Student: The target is a DUF4878 domain-containing protein from Paenibacillaceae.

Target sequence: MTKSSKNAILILIMMSTGCGKEKFIEVKYSIEKLPGGNFTETVNGYFRNFDDIRRWRKYATDSYVKSVYSWCTGDYSEEATMDEMVKVYYELNKYSLQLKSIDIKNIEFSANNEVTISVTRTWENDITDETNYLILLENNEWKIDDRLD

Starting binder: SVVEEVRAVLDDENLPFELKQLRVIRFLFEEGSEDDAEEIREILSDYFPDYSEKFIDSMIEAISQ

Structure prediction before any mutation:
Amino acid sequence: MTKSSKNAILILIMMSTGCGKEKFIEVKYSIEKLPGGNFTETVNGYFRNFDDIRRWRKYATDSYVKSVYSWCTGDYSEEATMDEMVKVYYELNKYSLQLKSIDIKNIEFSANNEVTISVTRTWENDITDETNYLILLENNEWKIDDRLD
Amino acid sequence: SVVEEVRAVLDDENLPFELKQLRVIRFLFEEGSEDDAEEIREILSDYFPDYSEKFIDSMIEAISQ
């Protein structure tokens, strides 16, 4: 007898009920016109991987990664490497409330290389909030640069 | 104290919601004590009145790490 048999049965039950589907973050666009290039790739990549900074870091500027690390830890010394920042944030995020879905409600261009998206975030407990993300075009790639509240 | 630090983080208007959780979790992980758990749970319940007990329990689990 192994624990694997019990785990397999639990997984099958979850899959057959539909509530055991693998967790994913739904990204919805309530706007029709979007920037070209890799914009949608960046927005989808960031939000669909919201729970895993190791995966979303490539869709964000280094400045943004440093900011969320420093806000989380209070470490503004700039002594940690990017890999160390990512590791710390990843381990702590395991205990946090997880994002369930995001709805991009509006997009505003402040320059050819600078966009602000307005979003509604729905968390796992179904509480919603609204916020804005600054997205910059750097080296022909759109990247998340800031959260504006 | 950890309790005072948790309250200060939750009251910080400049800290985004998701990062508030992470900073609280870090304090609990690094400096938390089981002696503080009930007081911290009460603070979290007051600040997040719509949070289920399950989600508050998840944050408190950082103390045991």

All structures and outcomes here are a model's predictions, plausible but not confirmed by measurement.

The first design is E18D+L19E+L22R. Binder E18 forms a salt bridge with target R121, L19 touches target W71, and L22 sits against target C72, Y89, L92 and N93. What happens?

Tutor: It ranks lower than the start, which stays as the template, our best design so far. No reliable pose emerges, but charges probably suit these largely nonpolar contacts poorly.

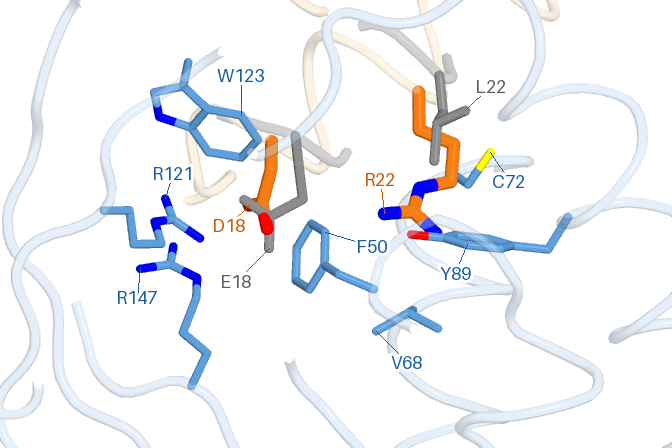
L22R and E18D, overlaid on the earlier pose, with old side chains gray, new ones orange and target residues, including C72, Y89 and R121, blue. Throughout, dashed lines are the polar contacts of just the one model drawn; the text goes by what most predictions agree on, which may be fewer bonds.

Student: What about L22E+I25F+S58Y? Near L22, binder I25 touches target L92, Y95 and S96, while binder S58 hydrogen-bonds to the target's Y95 backbone.

Tutor: This is predicted to be deleterious, and the binder's placement is uncertain. Burying a charge at position 22 is one possible cause.

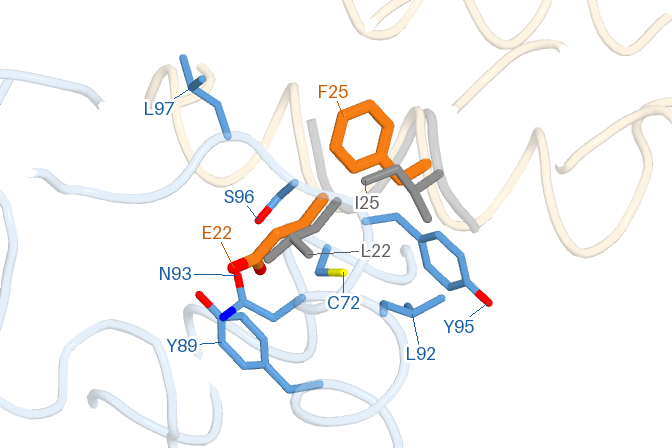
L22E and I25F, overlaid on the earlier pose, near target Y89, L92 and Y95.

Student: F17Y+I25A changes that isoleucine along with binder F17, which rests on target L97 and W123.

Tutor: A predicted loss, with no dependable pose. Either the added hydroxyl or the shortened side chain could disturb nonpolar packing.

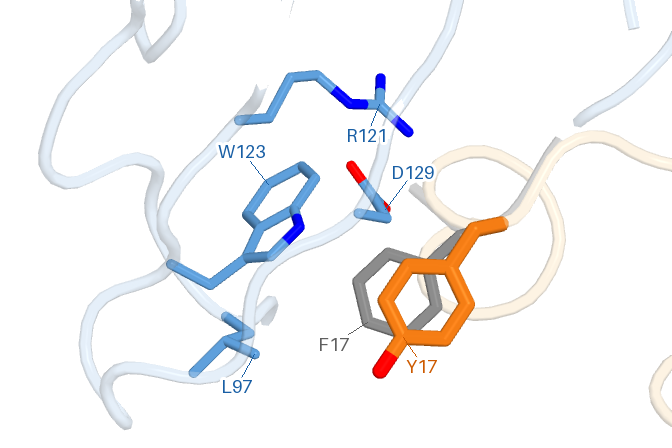
F17Y, overlaid on the earlier pose, near target L97 and W123.

Student: And L15I+F55L? Binder L15 has no stable target contact, while F55 touches target L97, E124 and N125.

Tutor: It ranks lower. The complex is too uncertain for contacts to explain why.

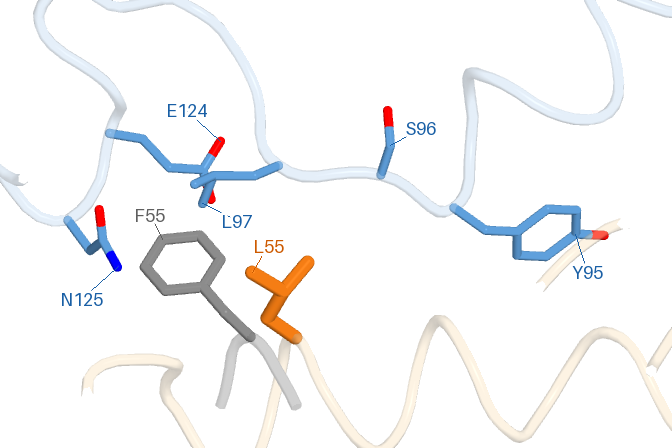
F55L near target L97, E124 and N125.

Student: E18Q+F55W changes the same phenylalanine, plus the glutamate paired with target R121.

Tutor: The pair is predicted to be deleterious. It removes a charge and adds bulk, but without a trustworthy pose the cause stays open.

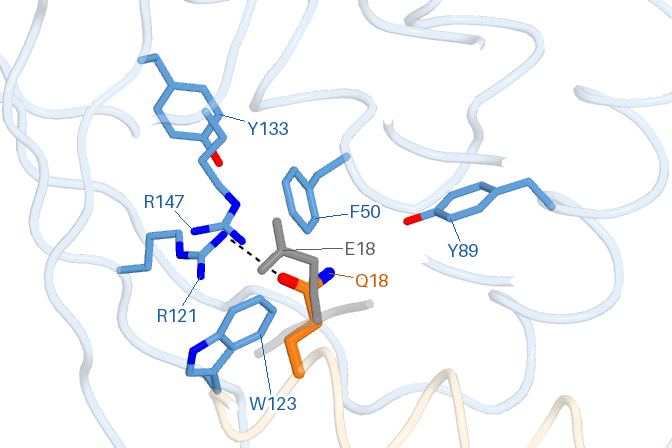
E18Q near target R121, W123 and R147.

Student: How does L19K+L22V+Q65Y fare? The leucines cover target W71 and the patch around C72, and binder Q65 touches target Y95.

Tutor: It ranks lower and finds no convincing placement. Lysine's charge or valine's shorter reach might spoil the packing the leucines provide.

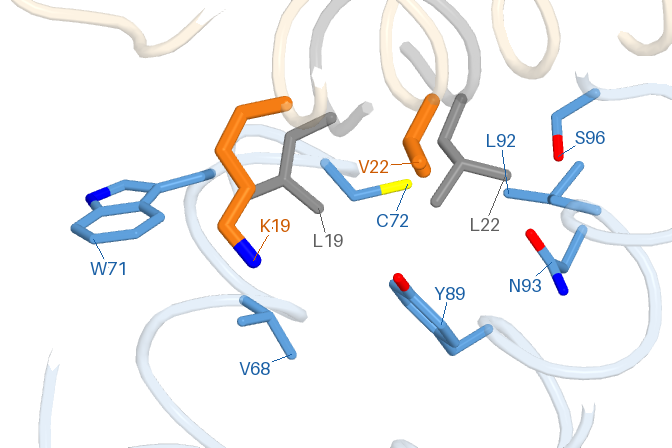
L22V and L19K, overlaid on the earlier pose, near target W71, C72 and Y89.

Student: What about R26Y alone? Binder R26, in helix 2, touches target T73 and L92 and hydrogen-bonds to the T73 backbone.

Tutor: It is predicted to be beneficial and becomes the template. Tyrosine keeps both neighbors without the hydrogen bond, suggesting that a ring suits this surface better than a flexible, charged chain.

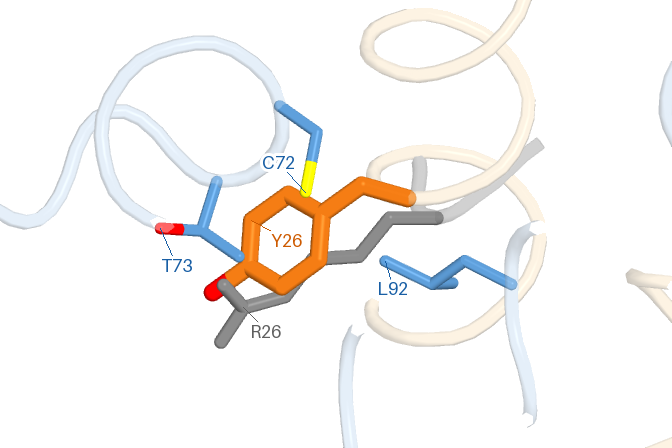
R26Y near target C72, T73 and L92.

Student: Next is Q21I+E61V+A62W. Binder Q21 lies against target S96 and L97, hydrogen-bonding to the L97 backbone. Binder E61 and A62 touch target Y95.

Tutor: That is a large predicted loss, with no reliable pose. Isoleucine cannot make glutamine's hydrogen bond, and tryptophan may not fit in alanine's space, though their effects can't be separated.

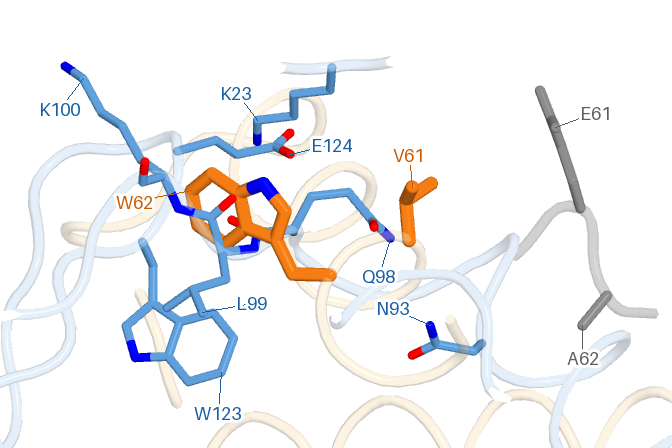
A62W and E61V, overlaid on the earlier pose, with target N93, Q98 and E124.

Student: And E18W+L19Q? In this template, binder E18 pairs with target R121 and R147, touches W123 and lies near the negative D129. Binder L19 touches target W71.

Tutor: It is predicted to be neutral, so the template stays. The tryptophan meets target W71 and R147, and the glutamine hydrogen-bonds to the W71 backbone. These contacts may offset the lost salt bridges and some lost packing by binder P16 and L22.

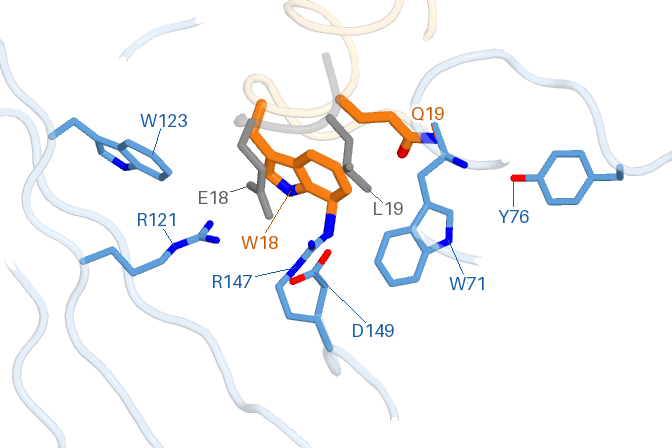
E18W and L19Q near target W71, R121 and R147.

Student: In Q21Y+F29V+F55Y, binder Q21 and F55 both start against target S96 and L97, and binder F29 against target L92.

Tutor: The design ranks lower. Binder Y55 gains a hydrogen bond to target E124, but Y21 lacks the bond to the target's L97 backbone, and V29 has no stable contact. Those losses may outweigh the gain.

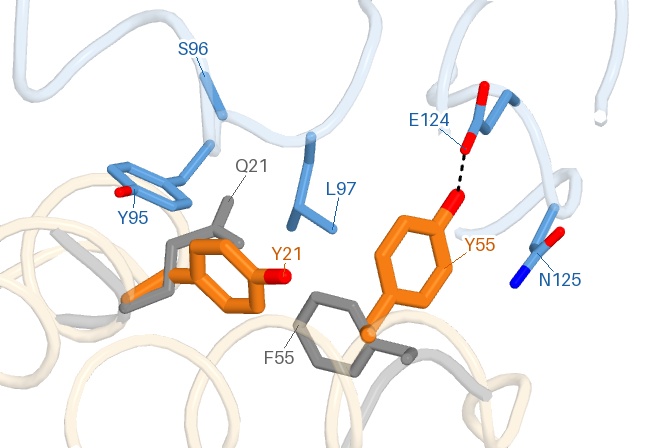
F55Y and Q21Y near target S96, L97 and E124, with the old binder overlaid on the new pose.

Student: What about P16D+D35E+F55H? Binder P16, in a loop, touches target R147. Binder D35 has no stable target contact, and F55 rests on target S96 and L97.

Tutor: It ranks far higher and becomes the template. Binder D16 forms salt bridges with target R121 and R147, which plausibly outweigh repulsion from nearby target D129 and D149. Binder H55 touches target L97, while E35 still has no lasting contact. This design alone can't divide the credit.

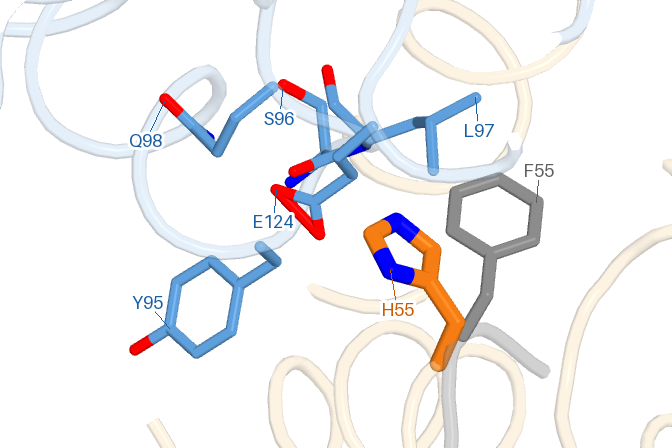
F55H near target S96, L97 and E124.

Student: E18V+Y26T changes the glutamate pairing with those same arginines, and the tyrosine on target T73 and L92.

Tutor: It is predicted to be strongly deleterious. Valine keeps only target W123, and binder D16 loses its bridge to target R121. Threonine retains tyrosine's neighbors and bonds to the target's C72 backbone, but probably covers less surface. Either mutation could be responsible.

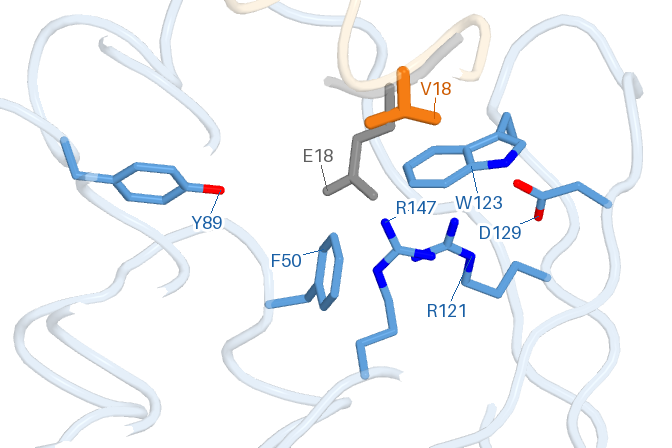
E18V near target R121, W123 and R147.

Student: And F17Y by itself? Binder F17 now touches target L97, W123, I127 and D129.

Tutor: A predicted loss. Tyrosine keeps only target I127, so the hydroxyl seems to stop the ring from settling into this largely nonpolar site.

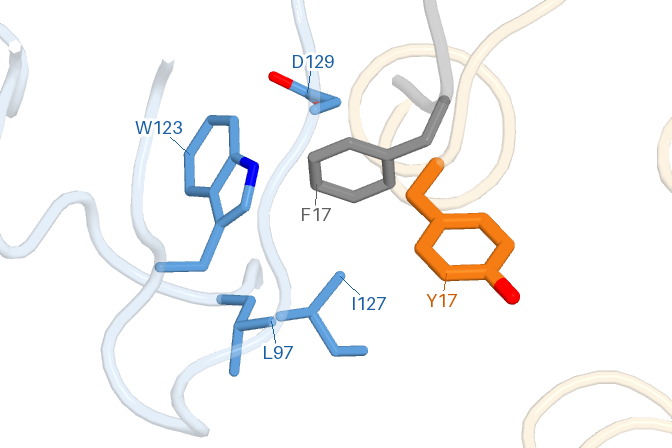
F17Y near target L97, W123, I127 and D129.

Student: H55F restores the original residue where histidine touches target L97.

Tutor: It ranks lower, which isolates histidine as the favored residue in this template. Phenylalanine touches target S96 and L97, but binder F17 loses target I127, and binder D50 loses a backbone hydrogen bond to target N125. Histidine may help its neighbors sit better.

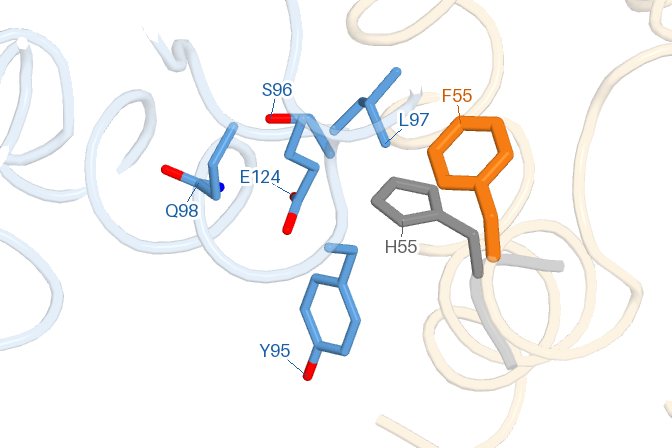
H55F near target S96, L97 and E124.

Student: What about L22M+S58K? Binder L22 now touches target C72, Y89 and L92, and S58 bonds to the target's Y95 backbone.

Tutor: This is a predicted gain, and both mutations enter the template. Methionine keeps leucine's contacts and also reaches target N93. Lysine lies along target Y95 and bonds to the S96 backbone. Longer, flexible side chains may fit better at either position.

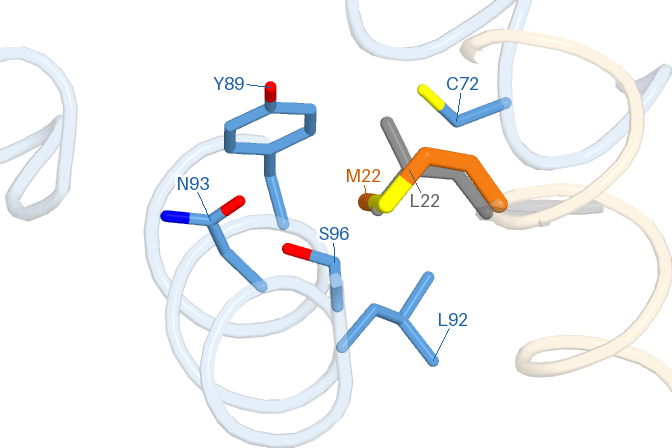
L22M near target C72, Y89, L92 and N93.

Student: Next is E18P+S52E+Q65H. Binder E18 still bridges to the target arginines and touches W123. Binder S52 has no stable contact, and Q65 hydrogen-bonds to target Y95.

Tutor: It ranks higher and becomes the template. Proline keeps target W123, E52 makes no lasting contact, and H65 only grazes target Y95. Elsewhere, binder D16 regains its bridge to target R121, and binder K58 gains one to target E124. With D16 serving the arginines, a charge at position 18 appears dispensable.

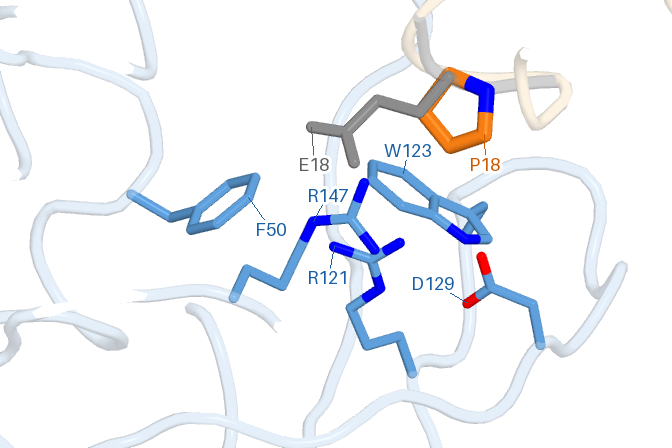
E18P near target R121, W123 and R147.

Student: And F17Y+I25A+E61D? Binder F17 touches target W123, I127 and D129, I25 touches target L92, Y95 and S96, and E61 touches target Y95.

Tutor: It ranks far lower. Tyrosine has no stable contact, alanine keeps only target Y95, and aspartate scarcely reaches it. Lost packing is the likely cause, consistent with F17Y alone.

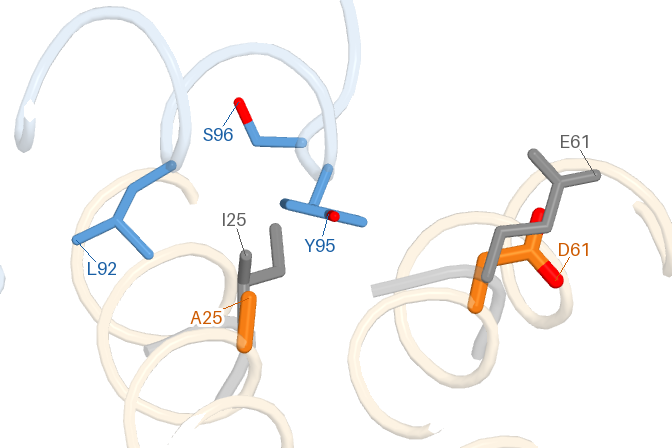
I25A and E61D near target L92, Y95 and S96.

Student: I25A+M59L+E61D repeats two of those mutations and changes binder M59, which just brushes target Y95.

Tutor: It is predicted to be deleterious. Binder L59 and D61 both touch target Y95, but A25 hardly reaches target L92 or Y95. Alanine is probably too small here.

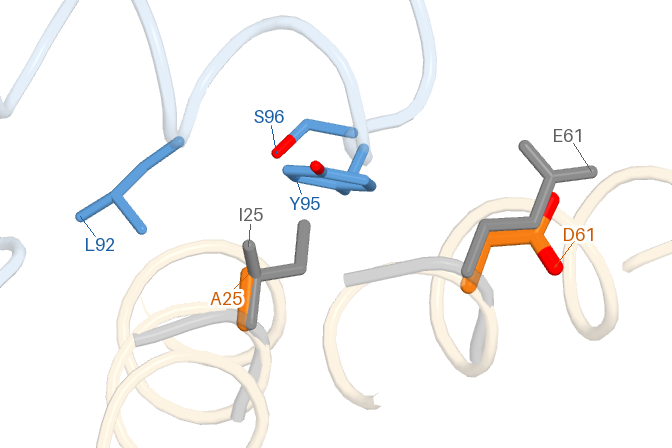
I25A and E61D beside target L92, Y95 and S96.

Student: What about F29I? Binder F29 now rests on target E91, L92 and Y95.

Tutor: It ranks about the same, leaving the template unchanged. Isoleucine keeps only target Y95, while binder Y26 picks up target V88, perhaps compensating.

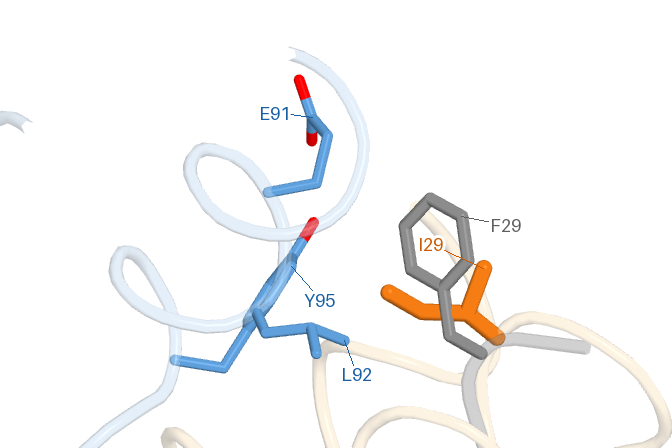
F29I near target E91, L92 and Y95.

Student: Which design is best overall?

Tutor: The one carrying P16D+E18P+L22M+R26Y+D35E+S52E+F55H+S58K+Q65H. It ranks far higher than the start, and its interface is predicted with confidence.

Final binder: SVVEEVRAVLDDENLDFPLKQMRVIYFLFEEGSEEDAEEIREILSDYFPDYEEKHIDKMIEAISH

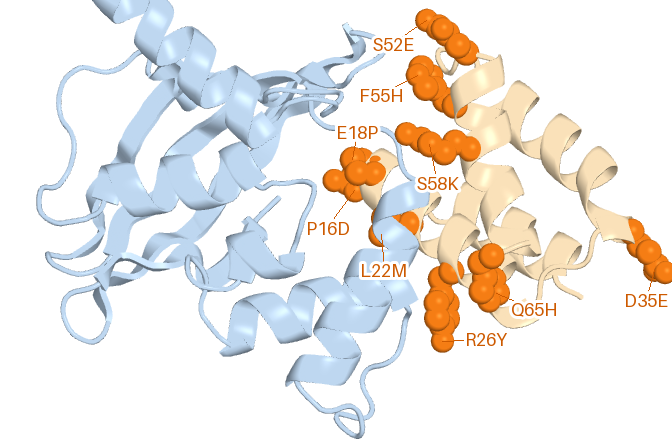
The final complex, with the target pale blue, the binder pale orange and side chains that differ from the start as orange spheres.

Student: So what does this target want from a binder?

Tutor: The predictions favor a largely nonpolar face on binder helix 2. There, F17 and P18 rest on target W123, L19 on target W71, and M22, I25 and Y26 around target L92, while Q21 hydrogen-bonds to the target's L97 backbone. Position 29 accepts phenylalanine or isoleucine.

Around that face, they favor an acidic binder residue 16 beside target R121 and R147, histidine at 55 against target L97, and lysine at 58 reaching target E124. Among the gains, only Y26 and H55 are supported by single mutations; the rest come in groups.

They argue against tyrosine at binder position 17 and, less directly, against charged or smaller residues at 22, alanine at 25 and giving up the hydrogen bond from Q21.